Biochemist: The target is 4a-hydroxytetrahydrobiopterin dehydratase from Flavobacteriales, or possibly one domain of it: MNTHGLNKSLKNLKYNWKIIDNKIQIKVEFKDFVTAFEFMQEISKECIRINHHPNWTNSYNKLKISLFTHDLQKITDLDFKLAKIIDHKLSEYKI

The starting binder is a nanobody, numbered sequentially along its chain: QVQLVESGGGLVQPGRSLRLSCAASGYDISTAGVAWYRQAPGKQRELVASITSFNSTMYADSVKGRFTISRDNGKNTVYLQMNSLKPEDTAVYYCNVLRKDYWGQGTQVTVSS

Predicted starting complex, target first:
């Protein structure tokens, strides 16, 4: 996917996703740890279903999610598919 | 329209037990995590206990071993069993559906001799 396609796909996402280190990334802050953990459990169900998984770091109420297709060593449509799923689930939480 | 209704609060002596209920309508709580929070006068709201959609539980250190959270998905209800109550447990107790951030109106628990 070229730079124009990446920027267009990024603009179609609802939340503040950025391209960092050739990955699409979002940082989210939840009200507490139990809410962040519930969100991660809900996303994990979707990751299994589509067989695509994030690299993520959780510290208490903070969650960093990075998406990248390692097989192809680039951002792909699968990364944006998961990002849209994450956006939808985020809309179900007050953040 | 989603409603959460807490019940079971009251005035009790130290060492006694209460069972709080959080009944949900308009939303199926079997698919979501639920938590109990409490707020004492002049203090911030604090987590008491939570149960995830995978039925994993967590407790605040101050209540561990005394309180038990559980759910009955057939009744669309989450419970908080509170044993060995202490004056410092005095607060308004709220249930919260984590995913949608739905809150009830709260139920008062007062532990006093």
């Amino acid at each position: 996917m070229n730079t124009h396609g990446l920027n267009k796909s990024l603009k179609n996402l609802k939340y503040n996703w950025k391209i960092i280190d050739n990955k699409i990334q979002i940082k989210v802050e939840f009200k507490d740890f139990v809410t962040a953990f519930e969100f991660m459990q809900e996303i994990s169900k979707e990751c299994i279903r589509i067989n695509h998984h994030p690299n993520w770091t959780n510290s208490y109420n903070k969650l960093k999610i990075s998406l990248f297709t390692h097989d192809l060593q680039k951002i792909t449509d699968l990364d944006f598919k998961l990002a849209k799923i994450i956006d939808h689930k985020l809309s179900e939480y007050k953040i | 329209q989603v409603q959460l209704v807490e019940s079971g609060g009251g005035l009790v002596q130290p060492g006694r037990s209460l069972r709080l209920s959080c009944a949900a309508s308009g939303y199926d709580i079997s698919t979501a995590g639920v938590a109990w929070y409490r707020q004492a006068p002049g203090k911030q709201r604090e987590l008491v206990a939570s149960i995830t959609s995978f039925n994993s539980t967590m407790y605040a250190d101050s209540v561990k071993g005394r309180f038990t959270i559980s759910r009955d998905n057939g009744k669309n209800t989450v419970y908080l069993q509170m044993n060995s109550l202490k004056p410092e447990d005095t607060a308004v107790y709220y249930c919260n559906v984590l995913r949608k951030d739905y809150w009830g109106q709260g139920t008062q628990v007062t532990v006093s001799s």

How does it sit on the target?

Structural biologist: The prediction gives it no reliable placement. Every structure and binding outcome here is computed rather than measured. Each mutant is made from the best design so far, the baseline, and compared with it.

Biochemist: What does p.Ser56Phe do in the nanobody's CDR2?

Structural biologist: Ser56 has no established partner. The mutant scores below the baseline and is also unplaced, so contacts offer no explanation.

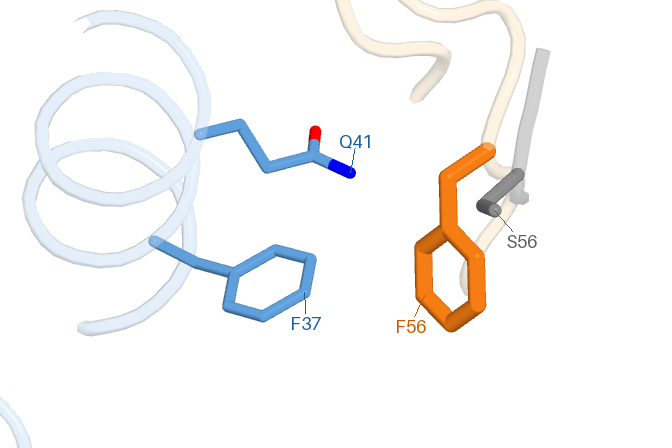
The p.Ser56Phe replacement near target Phe37 and Gln41, with the old side chain gray, the new one orange and target residues blue. Throughout, dashed lines are the polar contacts of just the one model drawn; the text counts only contacts that most of the models share.

Biochemist: And p.Leu98Ile, in CDR3?

Structural biologist: Leu98's contacts are unknown at this stage. Isoleucine, equally hydrophobic but branched nearer the backbone, scores below it, and the pose stays uncertain.

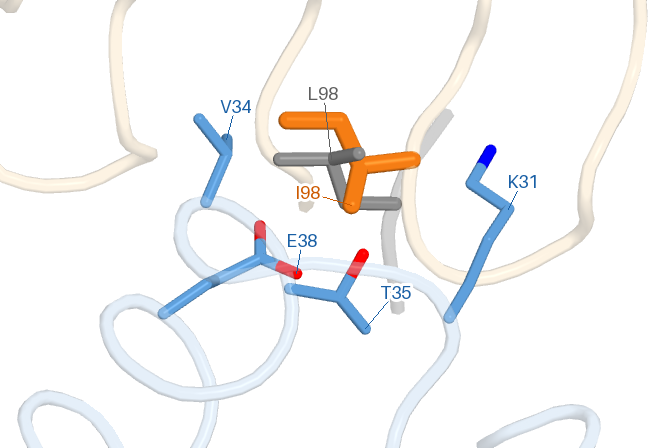
The p.Leu98Ile replacement with target Lys31, Val34, Thr35 and Glu38.

Biochemist: What about p.Phe54Tyr + p.Met58Tyr?

Structural biologist: Neither CDR2 residue has a defined contact. Together the tyrosines score below the baseline. No dependable pose emerges, and their effects cannot be separated.

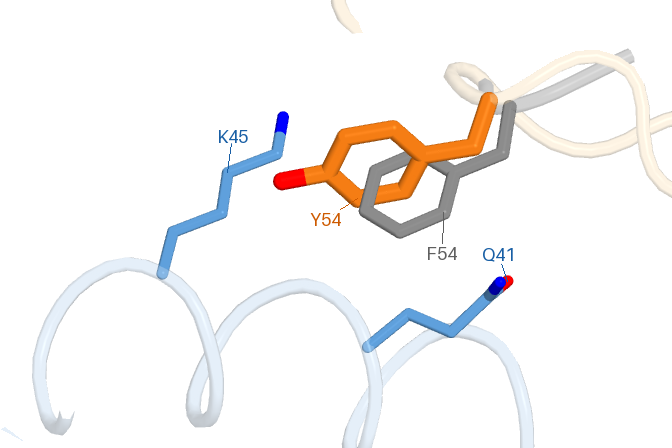
The p.Phe54Tyr replacement with target Gln41 and Lys45.

Biochemist: Suppose we take p.Met58Ile alone.

Structural biologist: That swaps a flexible methionine, with no known partner, for a stiffer, branched side chain. It scores below the baseline, again without a trustworthy placement.

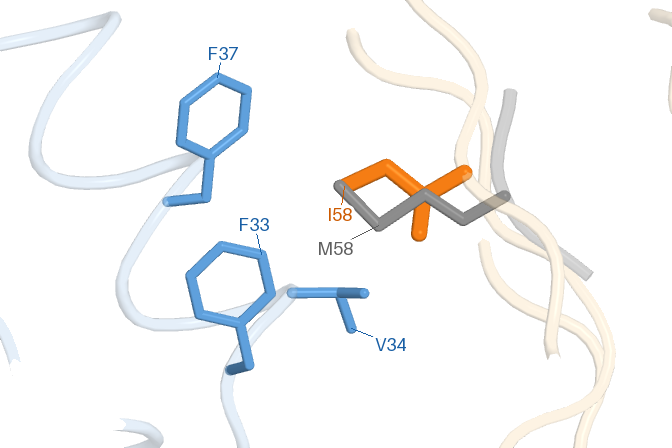
The p.Met58Ile replacement with target Phe33, Val34 and Phe37.

Biochemist: How does p.Gly33Arg + p.Ser53Tyr fare?

Structural biologist: These small residues, in CDR1 and CDR2 respectively, have no assignable contacts yet. The bulkier pair scores below the baseline and leaves the binding site unresolved.

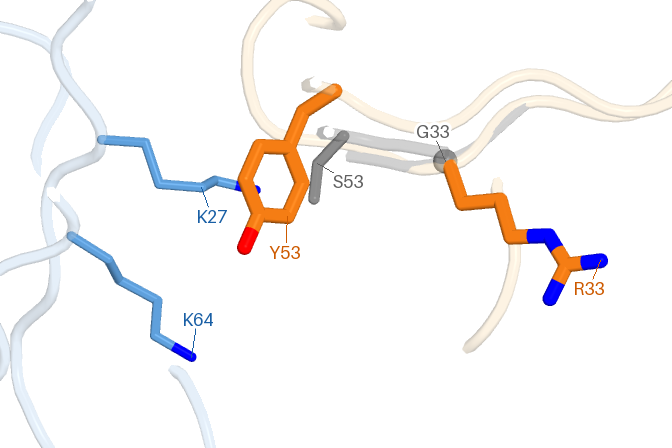
The p.Gly33Arg + p.Ser53Tyr replacements with target Lys27 and Lys64, the old binder laid onto the new pose.

Biochemist: What if p.Asp101Ser removes a negative charge from CDR3?

Structural biologist: Asp101 cannot yet be paired with anything. Serine scores below it, and with neither version convincingly docked, the cause is unclear.

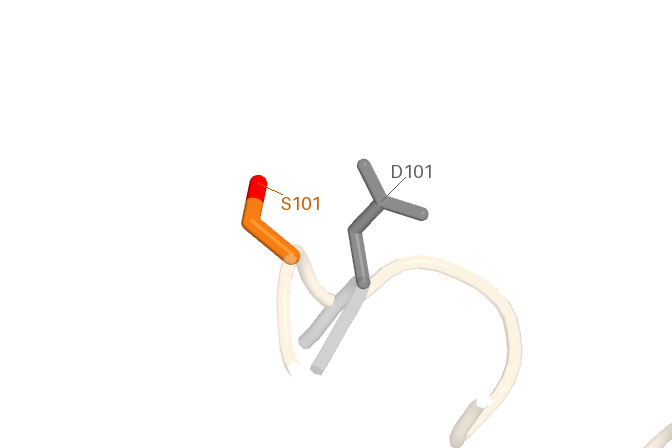
The p.Asp101Ser replacement, the old binder laid onto the new pose, with no target residue close enough to draw.

Biochemist: And adding a positive charge with p.Phe54Arg?

Structural biologist: Phe54 still has no identifiable partner. This mutant scores below the baseline and finds no definite site, so we keep the starting sequence.

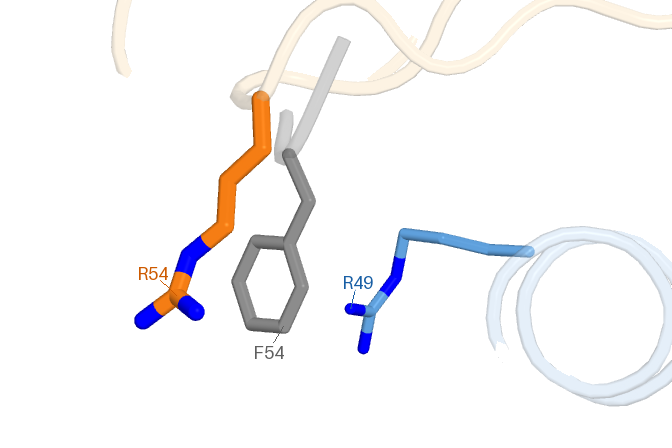
The p.Phe54Arg replacement with target Arg49, the old binder laid onto the new pose.

Biochemist: What happens with p.Phe54Met + p.Met58Ile?

Structural biologist: Both original residues lack defined contacts. The pair scores far above the baseline and takes its place. The nanobody now has a credible pose, with Met54 against target Gln41 and Ile58 grazing the target's hydrophobic Phe33, Val34 and Phe37. Flexible methionine may fit this helical surface better than a rigid ring. Ile58 alone did not help, but Met54 is never tested alone, so the gain could require both.

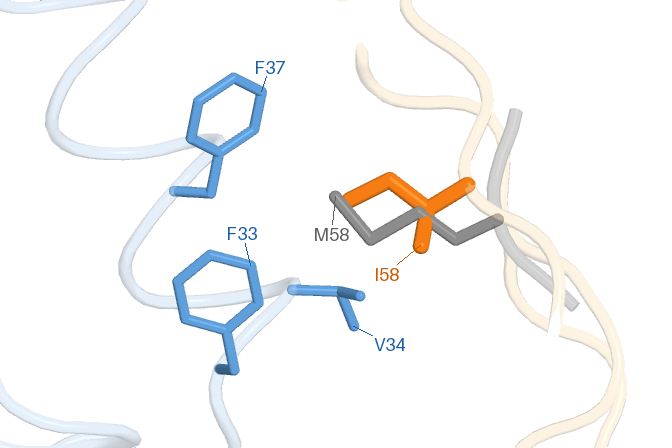
The p.Met58Ile replacement in the double mutant, with target Phe33, Val34 and Phe37.

Biochemist: With those carried forward, what about p.Leu98Gln?

Structural biologist: Leu98 lies against target Val34 and Glu38. Glutamine scores far below the baseline, and the pose becomes unreliable. A polar amide probably covers the valine poorly, although the earlier isoleucine result suggests that shape matters too.

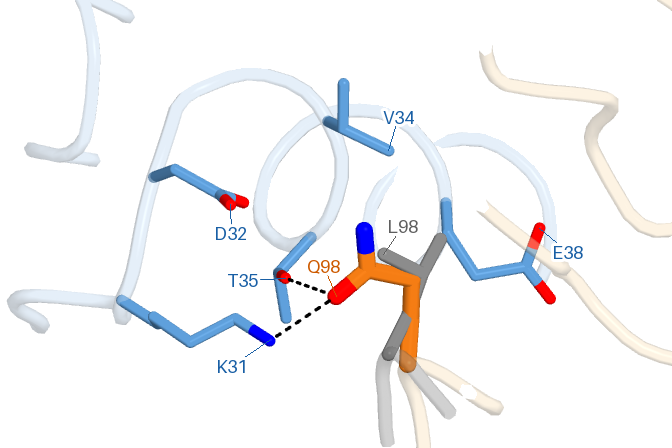
The p.Leu98Gln replacement with target Lys31, Asp32, Val34, Thr35 and Glu38.

Biochemist: And p.Ser56Gly + p.Asp101Glu?

Structural biologist: Ser56 hydrogen-bonds to target Gln41, while Asp101 rests against target Lys31. The mutant scores far below the baseline and loses its clear placement. Glycine removes the hydroxyl and may loosen CDR2, and glutamate holds its charge farther out. Either could be responsible.

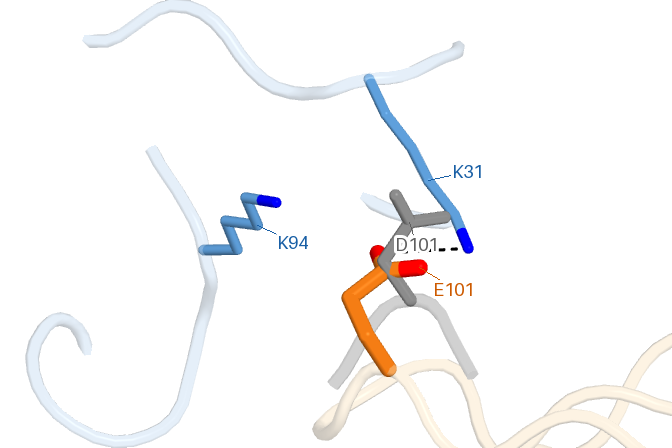
The p.Asp101Glu replacement with target Lys31 and Lys94.

Biochemist: What does p.Ser50Ala change?

Structural biologist: Ser50, in CDR2, touches target Val34. Alanine scores above it and joins the baseline. Ala50 keeps that contact, and a methyl group plausibly suits valine better than a hydroxyl does. The neighbors shift too: framework Leu47 reaches Val34, and the binder's Thr52 moves from target Glu38 to Phe37 and Gln41. Binder Ser53 loses its packing against Glu38 and a hydrogen bond to target Glu42, so the gain may reflect a better overall seating.

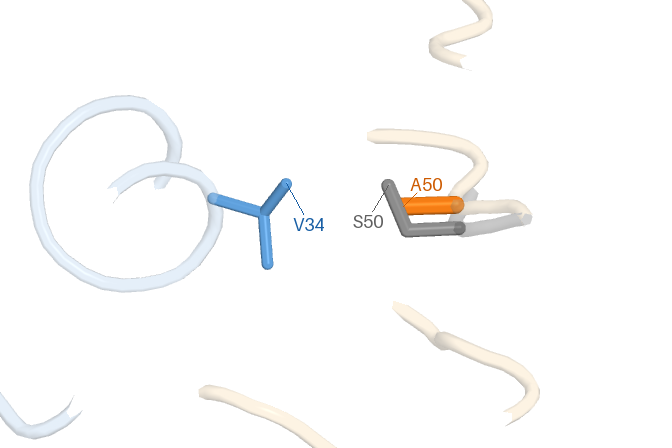
The p.Ser50Ala replacement with target Val34.

Biochemist: Back in CDR3, how about p.Lys100His?

Structural biologist: Lys100 leans on target Glu92 without forming a salt bridge. The histidine mutant scores above the baseline and is carried forward. His100 retains the contact and adds hydrogen bonds to Glu92's backbone, from both its own backbone and its side chain. These probably anchor the loop better than a mobile lysine does.

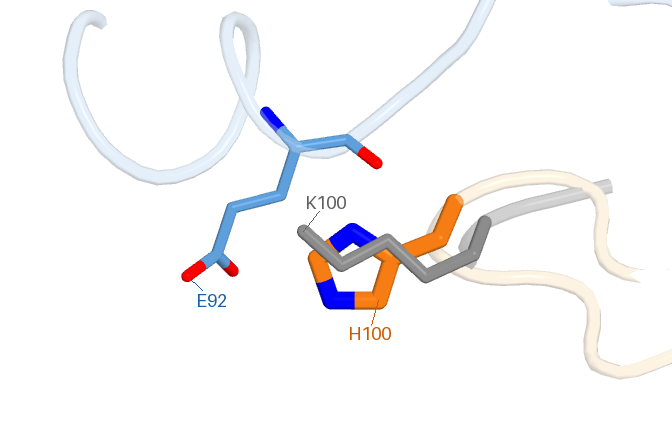
The p.Lys100His replacement with target Glu92.

Biochemist: What does p.Leu98Tyr give?

Structural biologist: Leu98 now nestles among target Val34, Thr35 and Glu38. With tyrosine, the design scores far below the baseline and can no longer be placed with confidence. The ring may be too large. Taken with isoleucine and glutamine, this suggests a site suited to leucine's particular size and shape.

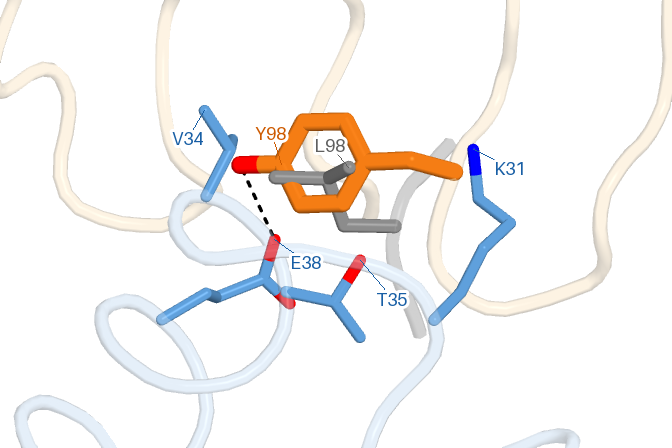
The p.Leu98Tyr replacement with target Lys31, Val34, Thr35 and Glu38.

Biochemist: And p.Gly33Tyr, in CDR1?

Structural biologist: Gly33 hydrogen-bonds through its backbone to target Glu38. Tyrosine scores far below the baseline, with no convincing pose left. The backbone probably has to approach the helix so closely that a ring has nowhere to go.

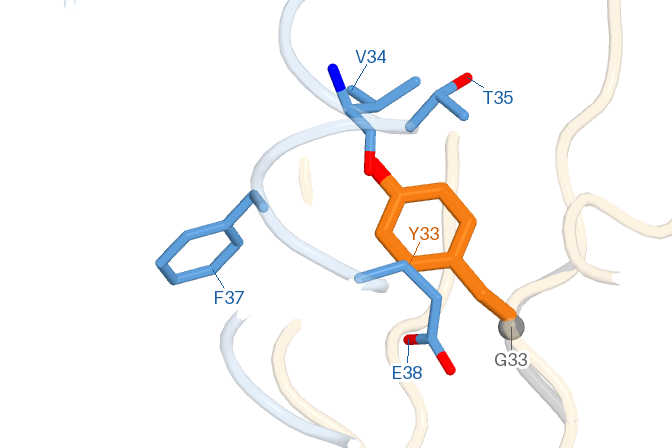
The p.Gly33Tyr replacement with target Val34, Thr35, Phe37 and Glu38, the mutant laid onto the earlier design's pose.

Biochemist: What about p.Ser53Asp?

Structural biologist: Ser53 grips target Glu38 with both its backbone and its hydroxyl. This replacement scores far below the baseline. Asp53 keeps the backbone bond and touches Glu38, but loses the side-chain bond and brings a negative charge close to target Glu38 and Glu42. Repulsion likely outweighs the contacts gained elsewhere, by binder Thr52 with Glu38 and by binder Ser56 with target Gln41.

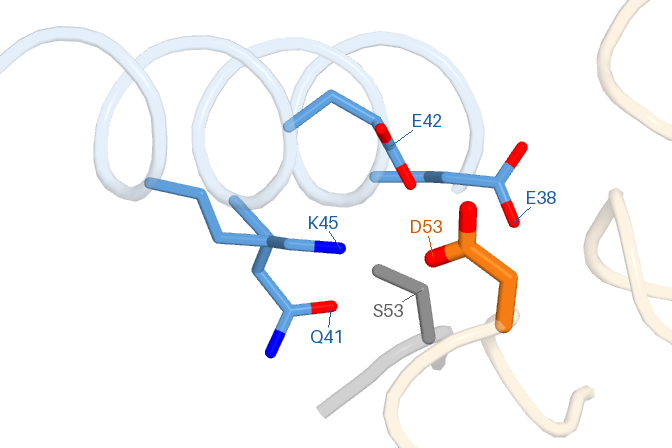
The p.Ser53Asp replacement with target Glu38, Gln41, Glu42 and Lys45.

Biochemist: And next door, p.Thr52Pro?

Structural biologist: Thr52 sits against target Phe37 and Gln41, hydrogen-bonding to the latter. Proline scores far below the baseline. It only brushes target Val34, Glu38 and Gln41, and the hydrogen bond is gone. Binder Ala50 loses Val34, and binder Ile58 loses both Val34 and Phe37, although framework Trp103 picks up target Lys31. Proline's constrained backbone may distort CDR2, pulling it off the hydrophobic patch.

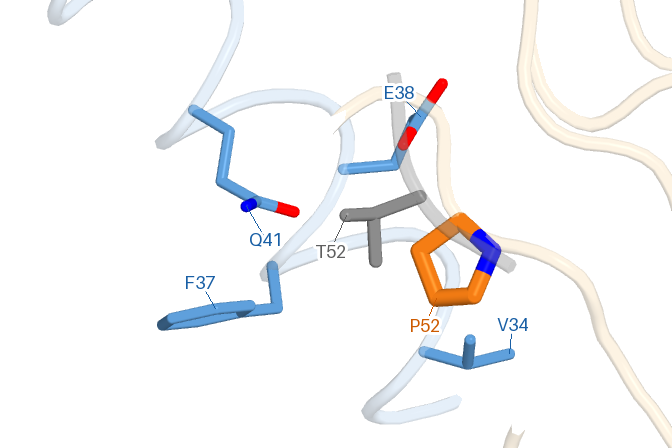
The p.Thr52Pro replacement with target Val34, Phe37, Glu38 and Gln41.

Biochemist: What happens with p.Arg99Ala in CDR3?

Structural biologist: Arg99 forms salt bridges with target Glu42 and Glu92 and touches Tyr93, while lying near the target's positively charged Lys89. The mutant scores about level with the baseline, which keeps its arginine. Ala99 retains only the Tyr93 contact. Perhaps relief from Lys89 offsets the lost bridges, or they contribute little, as is common for solvent-exposed ion pairs.

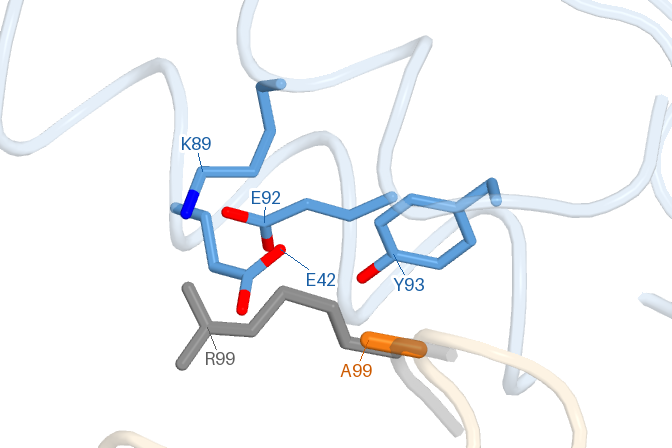
The p.Arg99Ala replacement with target Glu42, Lys89, Glu92 and Tyr93.

Biochemist: And p.Gly33Leu?

Structural biologist: Gly33 still makes its backbone hydrogen bond to target Glu38. Leucine scores far below the baseline, and the placement turns uncertain. As with tyrosine, crowding is the likely cause, and it would also fit the earlier double mutant containing Arg33.

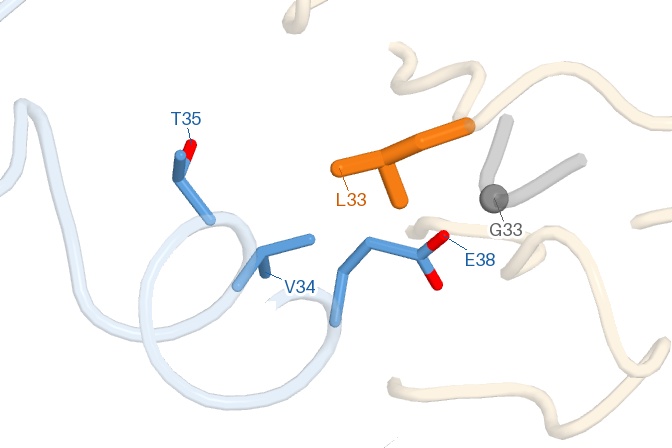
The p.Gly33Leu replacement with target Val34, Thr35 and Glu38.

Biochemist: Which design comes out best overall?

Structural biologist: The one carrying p.Ser50Ala + p.Phe54Met + p.Met58Ile + p.Lys100His. It scores far above the starting design, and its predicted interface is moderately confident. Its sequence is: QVQLVESGGGLVQPGRSLRLSCAASGYDISTAGVAWYRQAPGKQRELVAAITSMNSTIYADSVKGRFTISRDNGKNTVYLQMNSLKPEDTAVYYCNVLRHDYWGQGTQVTVSS

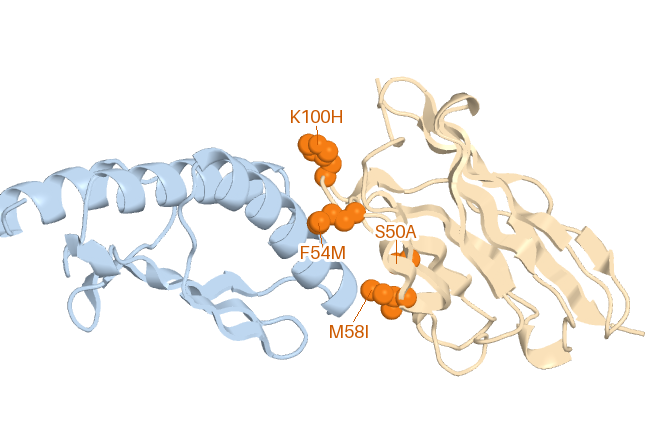
The whole final complex, with the target pale blue, the binder pale orange and side chains that differ from the start shown as orange spheres.

Biochemist: So what does this target want from a binder?

Structural biologist: The predictions favor compact hydrophobic side chains around target Val34 and Phe37, supplied by binder Leu47, Ala50, Ile58 and Leu98. Binder Met54, favored together with Ile58, lies farther along the helix against target Gln41 and Lys45. Beside that patch, they favor small, uncharged hydrogen-bonding residues: binder Gly33 and Ser53 for target Glu38, and binder Thr52 for Gln41.

At the edges, binder His100 holds the backbone of target Glu92, while Arg99's salt bridges appear dispensable. Binder Asp101 forms a salt bridge with target Lys31, which binder Tyr37 and Asn96 also contact, and Tyr37 hydrogen-bonds to target Asp32. The individual contributions there remain uncertain.

In the binder, the predictions argue against bulk at position 33, proline at 52, a negative charge at 53, and polar, aromatic or differently branched substitutes for Leu98.